User: The target is chloroplastic FAD synthetase 1 (RIBF1) from Arabidopsis thaliana: AEGLSPVAGGIVALGKFDALHIGHRELAIQAARIGTPYLLSFVGLAEVLGWKPRAPIVAKCDRKRVLSSWASYCGNIAPVEFEIEFASVRHLNPQQFVEKLSRELRVCGVVAGENYRFGYRASGDASELVRLCKDFGISAYIINSVMDKNQVSVNTEEEDSKSKERGQVSSTRVRHALAAGDVRYVTELLGRPHRVISRTRTQDLTSKRGRISLQTSSLLNLPPGNGVYKACSLIVGDKHPISCKVIVDTSNLYIETEEERFHNSDESQEFQLLGIEFG

The starting binder is a nanobody: ELQLVESGGGLVQAGGSLTVSCAASGFTFSDYAMGWSRQAPGKERELVAAITYGGGTHYADTVKGRFTISRDNAKNTLYLQMNSLKPEDTAMYYCAAKHWYWENLSDDMDYWGQGTQVTVSG

Structure prediction before any mutation:
């Protein structure tokens, strides 16, 4: 008998879930309305494609926290992320990929956006996904794009159809908003404050003159652009968030707080993960 | 190193036509989805059209039927033919490329050119 995959019997959302923005959240919500929600993610892309990796929008170690926060939208069942090495699927044609979903992964259904592409050289589209899933006994659901309503400067709601294309929530919009330092807009696109994670030496957590100094090279995900951010929170371990001001420049990130000393009860560890929420 | 260089922008009367092109170098063109995005002053960047190596296309609803994306893989060149131009099509047009094929074409692009200005008067 075949061993059950971690996603057997589930409804998997298909895509590249780098930002976990509200458009990605909608795919998980729709999967949860049908069955047990999963996100199917690919890893190892830079190695396979031979290009320089980009900083992720969400730190890998922070992804489970973000997904857990979606439980209230998903019938109190947080979606679970299942990772596939891209090298293992990159050469599959569309039919072979759907066969893998059915026979190997044993999924019950899939959810994808209307512009989804898959298979070798992106040869499969959403309509082919639906057709192939029917052939292999998998339910397939195509979900409309989520629109960014704050981008629409229309006085009437009747004219939304044209603005939907211009206001689509996307990882590109998240990246551009971060680069511009527009953390309020990033919060709207993500449906949560942006959290940056640093792997920080414990000795560097000592405040000097009310300031902690971190190198941007210690960050595990994409910070906002250079600037001063006054309404931030510092998260150290399991402790209460500490209100702070954060100054971002090209090489450094400075955290200013009224707390003069962070009491770190586990001073024996050489490194700690530090969370910084913007806005 | 990856480079995307747009050309062909300019001033055109409403109702007119214009073709913009993008010369790509420094990567295996056939492994990339390509696209055009535009940004008008004070607006966010909007994906206009995208195309896979095999010719599968996507268009924003605002340009569907008026714009045609195409690629010449032998010349490493991407094109956008724009017909029936309207003043609201005025924008900086950016060429974009994406490594990853197995995702929503409209969600993310990895590389961008410097842009070419298209201005529609009238």
């Amino acid at each position: 008998a075949e061993g059950l995959s971690p996603v057997a019997g589930g409804i998997v959302a298909l895509g590249k879930f780098d930002a976990l923005h509200i458009g990605h959240r909608e795919l998980a919500i729709q999967a949860a309305r049908i069955g047990t929600p999963y996100l199917l993610s690919f890893v190892g892309l830079a190695e396979v494609l031979g290009w320089k990796p980009r900083a992720p929008i969400v730190a890998k170690c922070d992804r489970k926290r973000v997904l857990s926060s979606w439980a209230s939208y998903c019938g109190n069942i947080a979606p679970v992320e299942f990772e596939i090495e891209f090298a293992s699927v990159r050469h599959l044609n569309p039919q072979q990929f759907v066969e893998k979903l059915s026979r190997e992964l044993r999924v019950c259904g899939v959810v994808a956006g209307e512009n989804y592409r898959f298979g070798y050289r992106a040869s499969g589209d959403a309509s082919e996904l639906v057709r192939l899933c029917k052939d292999f006994g998998i339910s397939a659901y195509i979900i409309n794009s989520v629109m960014d309503k704050n981008q629409v400067s229309v006085n009437t709601e009747e004219e939304d159809s044209k603005s939907k294309e211009r206001g689509q929530v996307s990882s590109t919009r998240v990246r551009h908003a971060l680069a511009a330092g527009d953390v309020r807009y990033v919060t709207e696109l993500l449906g949560r404050p942006h959290r940056v994670i640093s792997r920080t030496r414990t000795q560097d957590l000592t405040s000097k003159r009310g300031r902690i100094s971190l190198q941007t090279s210690s960050l595990l995900n994409l910070p906002p652009g250079n600037g001063v951010y006054k309404a931030c929170s510092l998260i150290v371990g399991d402790k209460h968030p500490i209100s702070c001001k954060v100054i971002v420049d090209t090489s450094n990130l400075y955290i200013e707080t009224e707390e003069e000393r962070f009491h770190n009860s586990d001073e024996s560890q050489e490194f700690q993960l530090l969370g910084i929420e913007f806005g | 190193e990856l480079q995307l260089v747009e050309s062909g922008g300019g001033l055109v009367q409403a109702g007119g036509s214009l073709t913009v092109s993008c010369a790509a170098s420094g990567f295996t063109f056939s492994d990339y989805a390509m696209g055009w995005s535009r940004q008008a002053p004070g607006k966010e960047r909007e994906l206009v059209a995208a195309i896979t190596y095999g010719g599968g296309t996507h268009y924003a609803d605002t340009v569907k039927g008026r714009f045609t994306i195409s690629r010449d893989n032998a010349k490493n060149t991407l094109y956008l033919q724009m017909n029936s131009l309207k003043p609201e099509d005025t924008a900086m047009y950016y060429c974009a490329a994406k490594h990853w094929y197995w995702e929503n074409l409209s969600d993310d692009m990895d590389y961008w050119g410097q842009g070419t200005q298209v201005t529609v008067s009238g």

How does it sit on the target?

Reply: Mostly through CDR3. Numbered sequentially along each chain, binder W100 and W102 lie against target F42 and F86, while binder D108 and D110 form salt bridges with target R54. CDR2 touches target R121 and A122. All structures and outcomes here are computed predictions, not laboratory measurements.

User: Is Y53→G tolerated without loss of affinity?

Reply: Yes, predicted affinity is about unchanged. The CDR2 tyrosine rests against target R121, which glycine only grazes. New contacts, including a salt bridge from binder D31 to target R90, may compensate. The start remains the working design.

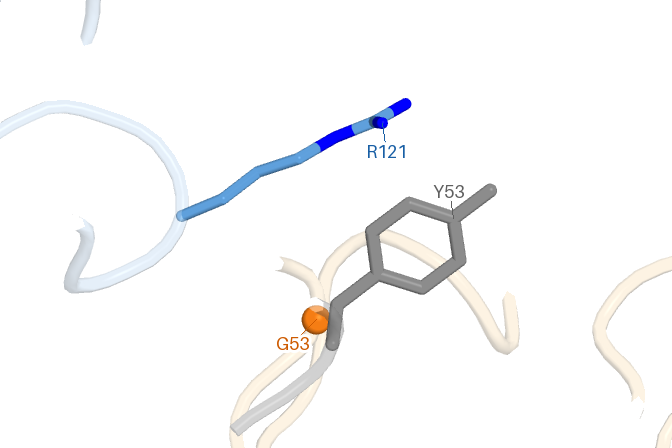
Y53→G beside target R121, with the old side chain gray, the new residue orange and the target blue. Throughout, dashed lines are the polar contacts of just the one model drawn; the discussion ignores those that don't recur across predictions.

User: Does H99→Y retain, exceed or fall short of the working design's binding?

Reply: It far exceeds it in the predictions. This CDR3 histidine touches target L49 and hydrogen-bonds to W51. Tyrosine keeps target L49 but trades W51 for contact with F86 and a hydrogen bond to R90. Its longer reach plausibly suits a hydrophobic patch with a polar rim. This becomes the working design.

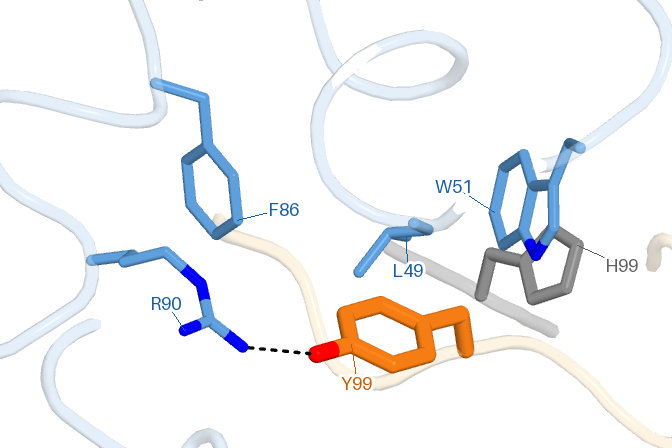
H99→Y with target L49, W51, F86 and R90.

User: Is the design with W102→T and D108→N a stronger binder?

Reply: No, it is predicted to be much weaker, and cannot be placed reliably. In CDR3, W102 nestles among target F42, F86, V89, F97 and F118, and binder D108 pairs with target R54 and R175. Losing either the large ring or the charge could hurt, and this pair cannot separate them.

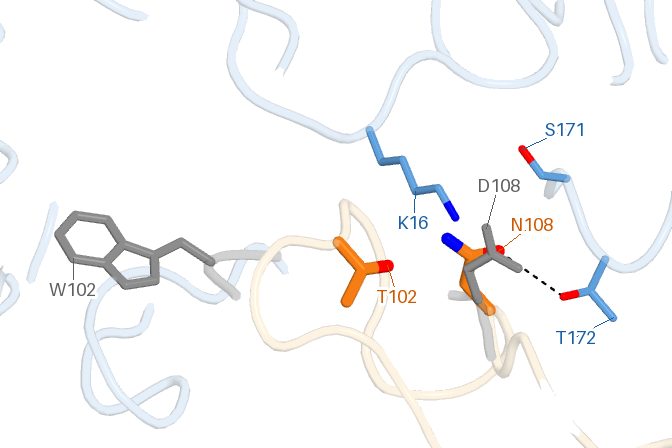
W102→T and D108→N near target K16, S171 and T172, with the old binder laid onto the new pose.

User: I'm tempted to drop the Y32→M plus D107→Y design. Would I miss a better binder?

Reply: No, expected binding is about the same. In CDR1, Y32 only brushes target W51, and methionine finds no steady partner. In CDR3, D107 hydrogen-bonds to target H21, H24, S171 and T172, and tyrosine loses all of this. The binder shifts and gains other contacts, which may offset the loss. Neither substitution is kept.

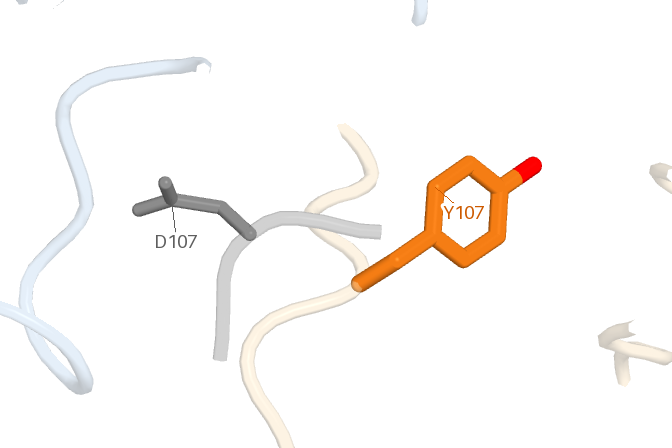
D107→Y, with the old binder laid onto the new pose and no target residue near enough to draw.

User: Are G56→S and H58→Y tolerated together?

Reply: Yes, and predicted affinity even improves. In CDR2, serine adds a hydrogen bond to target R117, which glycine hardly reaches. Tyrosine stays against target N115, though without histidine's hydrogen bond. Neither can be credited alone, and both join the working design.

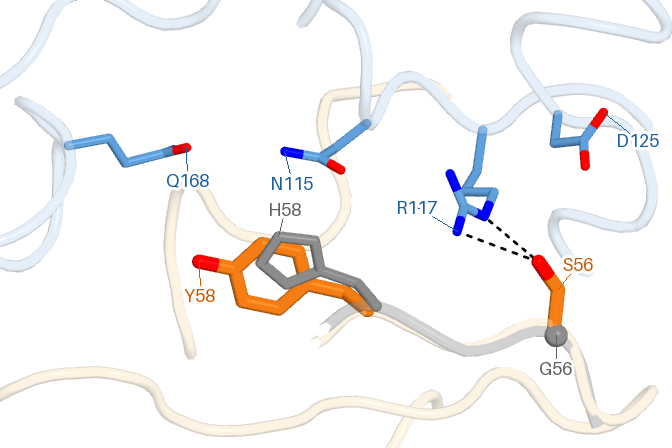
G56→S and H58→Y with target N115, R117, D125 and Q168.

User: Does E103→I match, beat or trail the working design?

Reply: It trails far behind in computed binding. Both residues at this CDR3 position touch target K16 and bond to R117 backbone to backbone, so local contacts explain little. Glutamate's charge may suit the nearby lysine, and binder T52 and T57 also lose their hold on target R117.

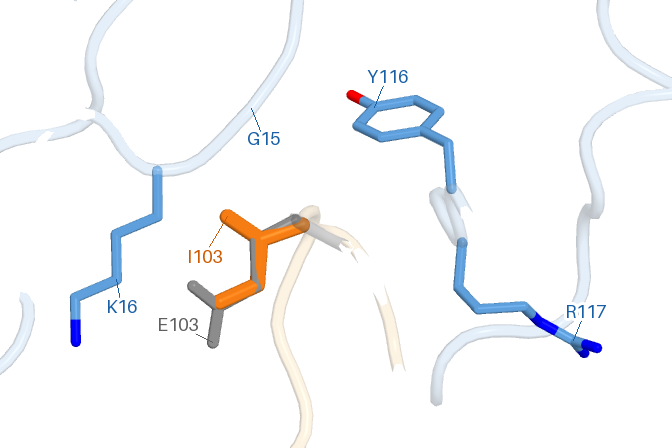
E103→I with target G15, K16, Y116 and R117.

User: Does M109→E make a stronger binder?

Reply: No, predicted binding is far weaker. This CDR3 methionine hydrogen-bonds through its backbone to target T172, while the glutamate design has no dependable pose. Another acid within the binder's D107, D108 and D110 stretch may be unfavorable.

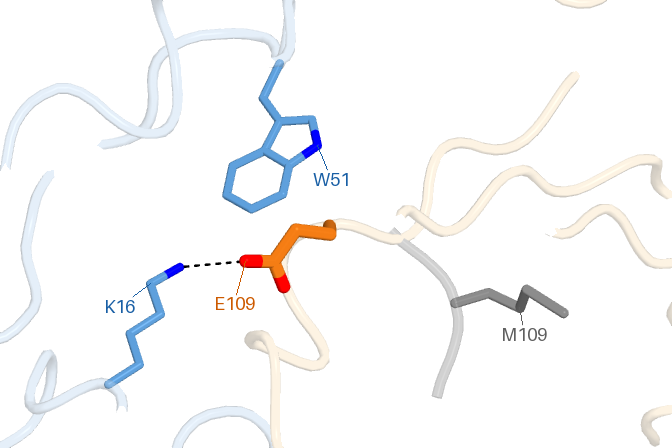
M109→E near target K16 and W51, with the old binder laid onto the new pose.

User: Would skipping M109→L mean missing a better binder?

Reply: No, modelled binding declines sharply, again with no reliable pose. Leucine is uncharged and hydrophobic, so charge alone cannot explain this position, and neither can the backbone bond to target T172.

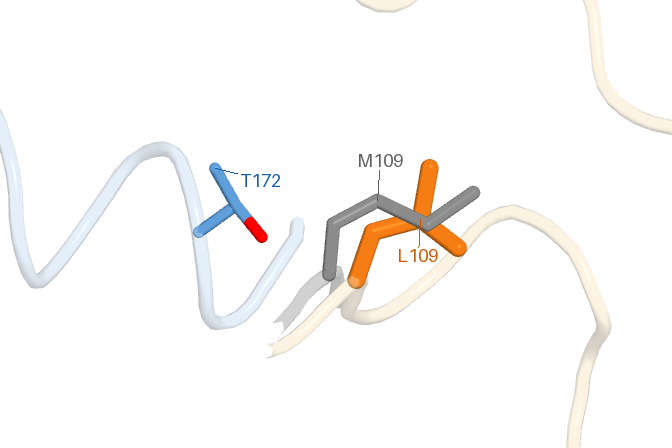
M109→L beside target T172.

User: Can the binder take T52→H without losing affinity?

Reply: No, much of the predicted affinity is lost. The CDR2 threonine leans on target R117, and histidine adds a hydrogen bond there. But the binder shifts, losing framework contacts with target H176 and Y185. The bulkier ring may fit only at the wider interface's expense.

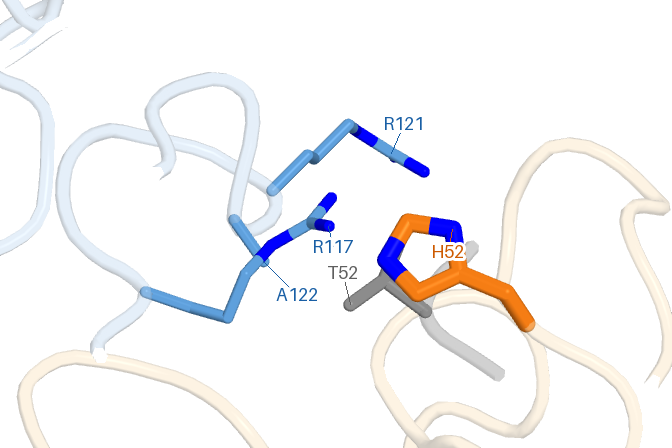
T52→H with target R117, R121 and A122.

User: Does Y58→N retain, exceed or fall short of the working design's binding?

Reply: It is predicted to fall far short. The CDR2 tyrosine lies against target N115, whereas asparagine makes no lasting contact. Histidine also reaches that residue, suggesting that a ring helps span the gap.

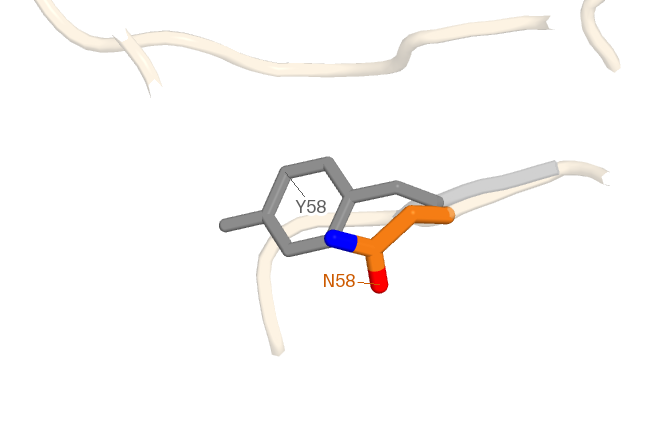
Y58→N, with the old binder laid onto the new pose and no target residue near enough to draw.

User: Is the M109→W design a stronger binder?

Reply: Yes, it is predicted to be stronger. The backbone bond to target T172 persists, and binder D108 gains a salt bridge to target K16. Tryptophan may support the loop in a way leucine and glutamate cannot, though the contacts do not show how. It joins the working design.

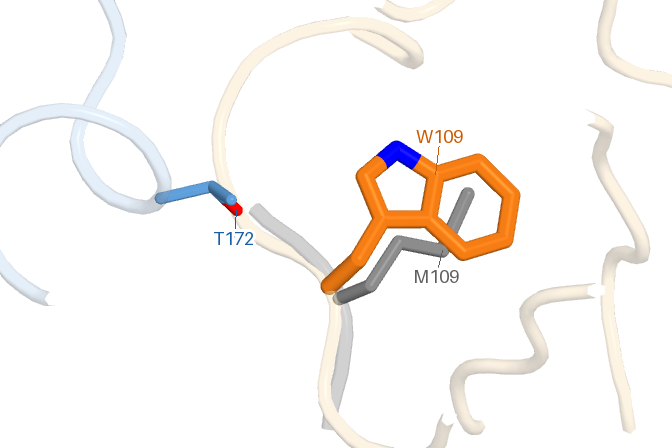
M109→W beside target T172.

User: If I drop Y101→H, do I miss a better binder?

Reply: No, expected binding falls steeply. In the working design, this CDR3 tyrosine sits against target K16, F42, L45 and F86 and hydrogen-bonds to the F42 backbone. With histidine the placement is uncertain. A smaller, more polar ring probably fills this site poorly.

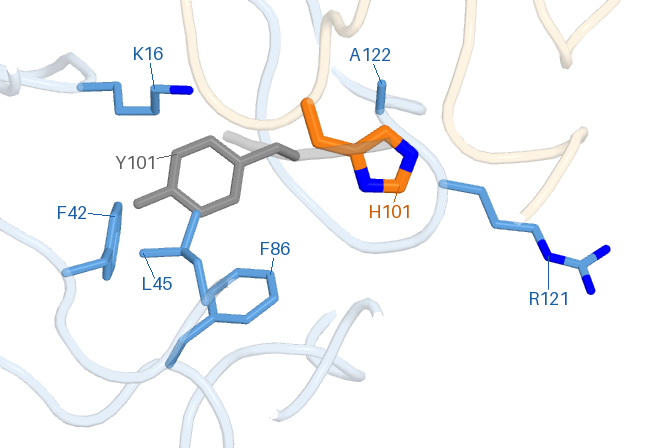
Y101→H with target K16, F42, L45, F86, R121 and A122.

User: Are Y99→W and W102→I tolerated without loss of affinity?

Reply: No, computed affinity drops greatly, with no trustworthy pose. In CDR3, tryptophan lacks the tyrosine hydroxyl available to target R90, and isoleucine offers less surface to the target's phenylalanine cluster. Either could be responsible.

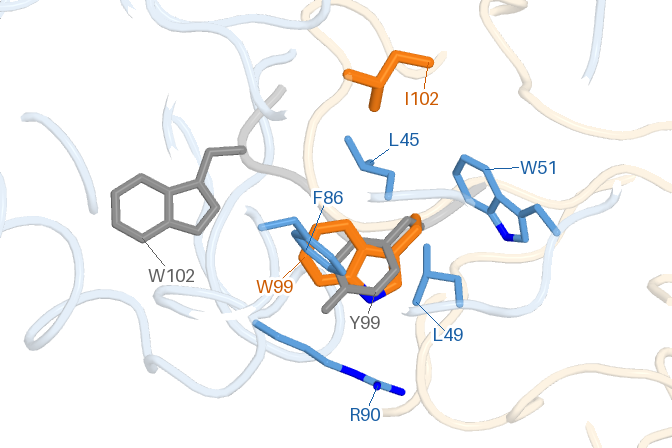
Y99→W and W102→I near target L45, L49, W51, F86 and R90, with the old binder laid onto the new pose.

User: Does D108→T match, beat or trail the working design?

Reply: Its predicted binding trails by a wide margin. Although near target D18, this CDR3 aspartate forms salt bridges with target K16, R54 and R175. Neutral threonine only skims the site, suggesting that the negative charge matters.

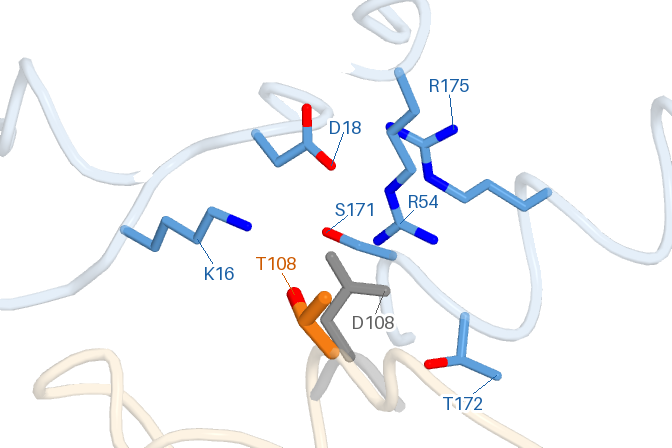
D108→T with target K16, D18, R54, S171, T172 and R175.

User: Which design is best overall?

Reply: The one carrying H99→Y, G56→S, H58→Y and M109→W: ELQLVESGGGLVQAGGSLTVSCAASGFTFSDYAMGWSRQAPGKERELVAAITYGGSTYYADTVKGRFTISRDNAKNTLYLQMNSLKPEDTAMYYCAAKYWYWENLSDDWDYWGQGTQVTVSG

Its interface is modelled with confidence, and it is predicted to bind far better than the start.

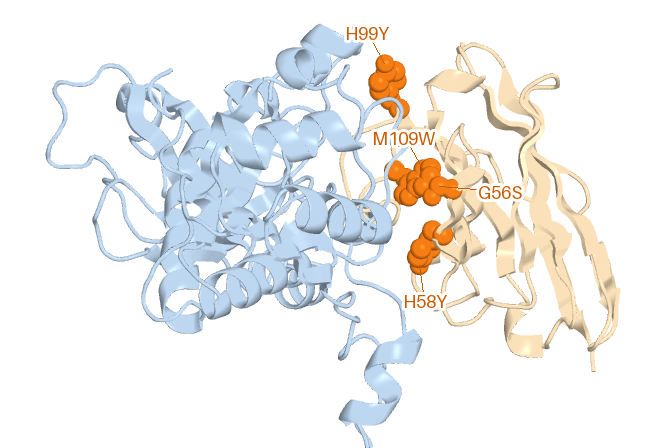
The final complex, with the target pale blue, the binder pale orange and the substituted side chains as orange spheres.

User: What does this target want from a binder?

Reply: The predictions favor an aromatic CDR3, with Y99, W100, Y101 and W102 covering the hydrophobic surface around target F42, L49 and F86. The case for binder W102 rests on its contacts and on paired substitutions only. They also favor binder D108 facing the target's basic cluster, glutamate at 103 and tryptophan at 109. In CDR2, they prefer compact T52 and the S56 and Y58 pair beside target R117 and N115.

Binder positions 53 and 107 appear more forgiving. The predictions argue against neutralizing 103 or 108, shrinking the side chains at 58 or 101, placing histidine at 52, or putting leucine or glutamate at 109.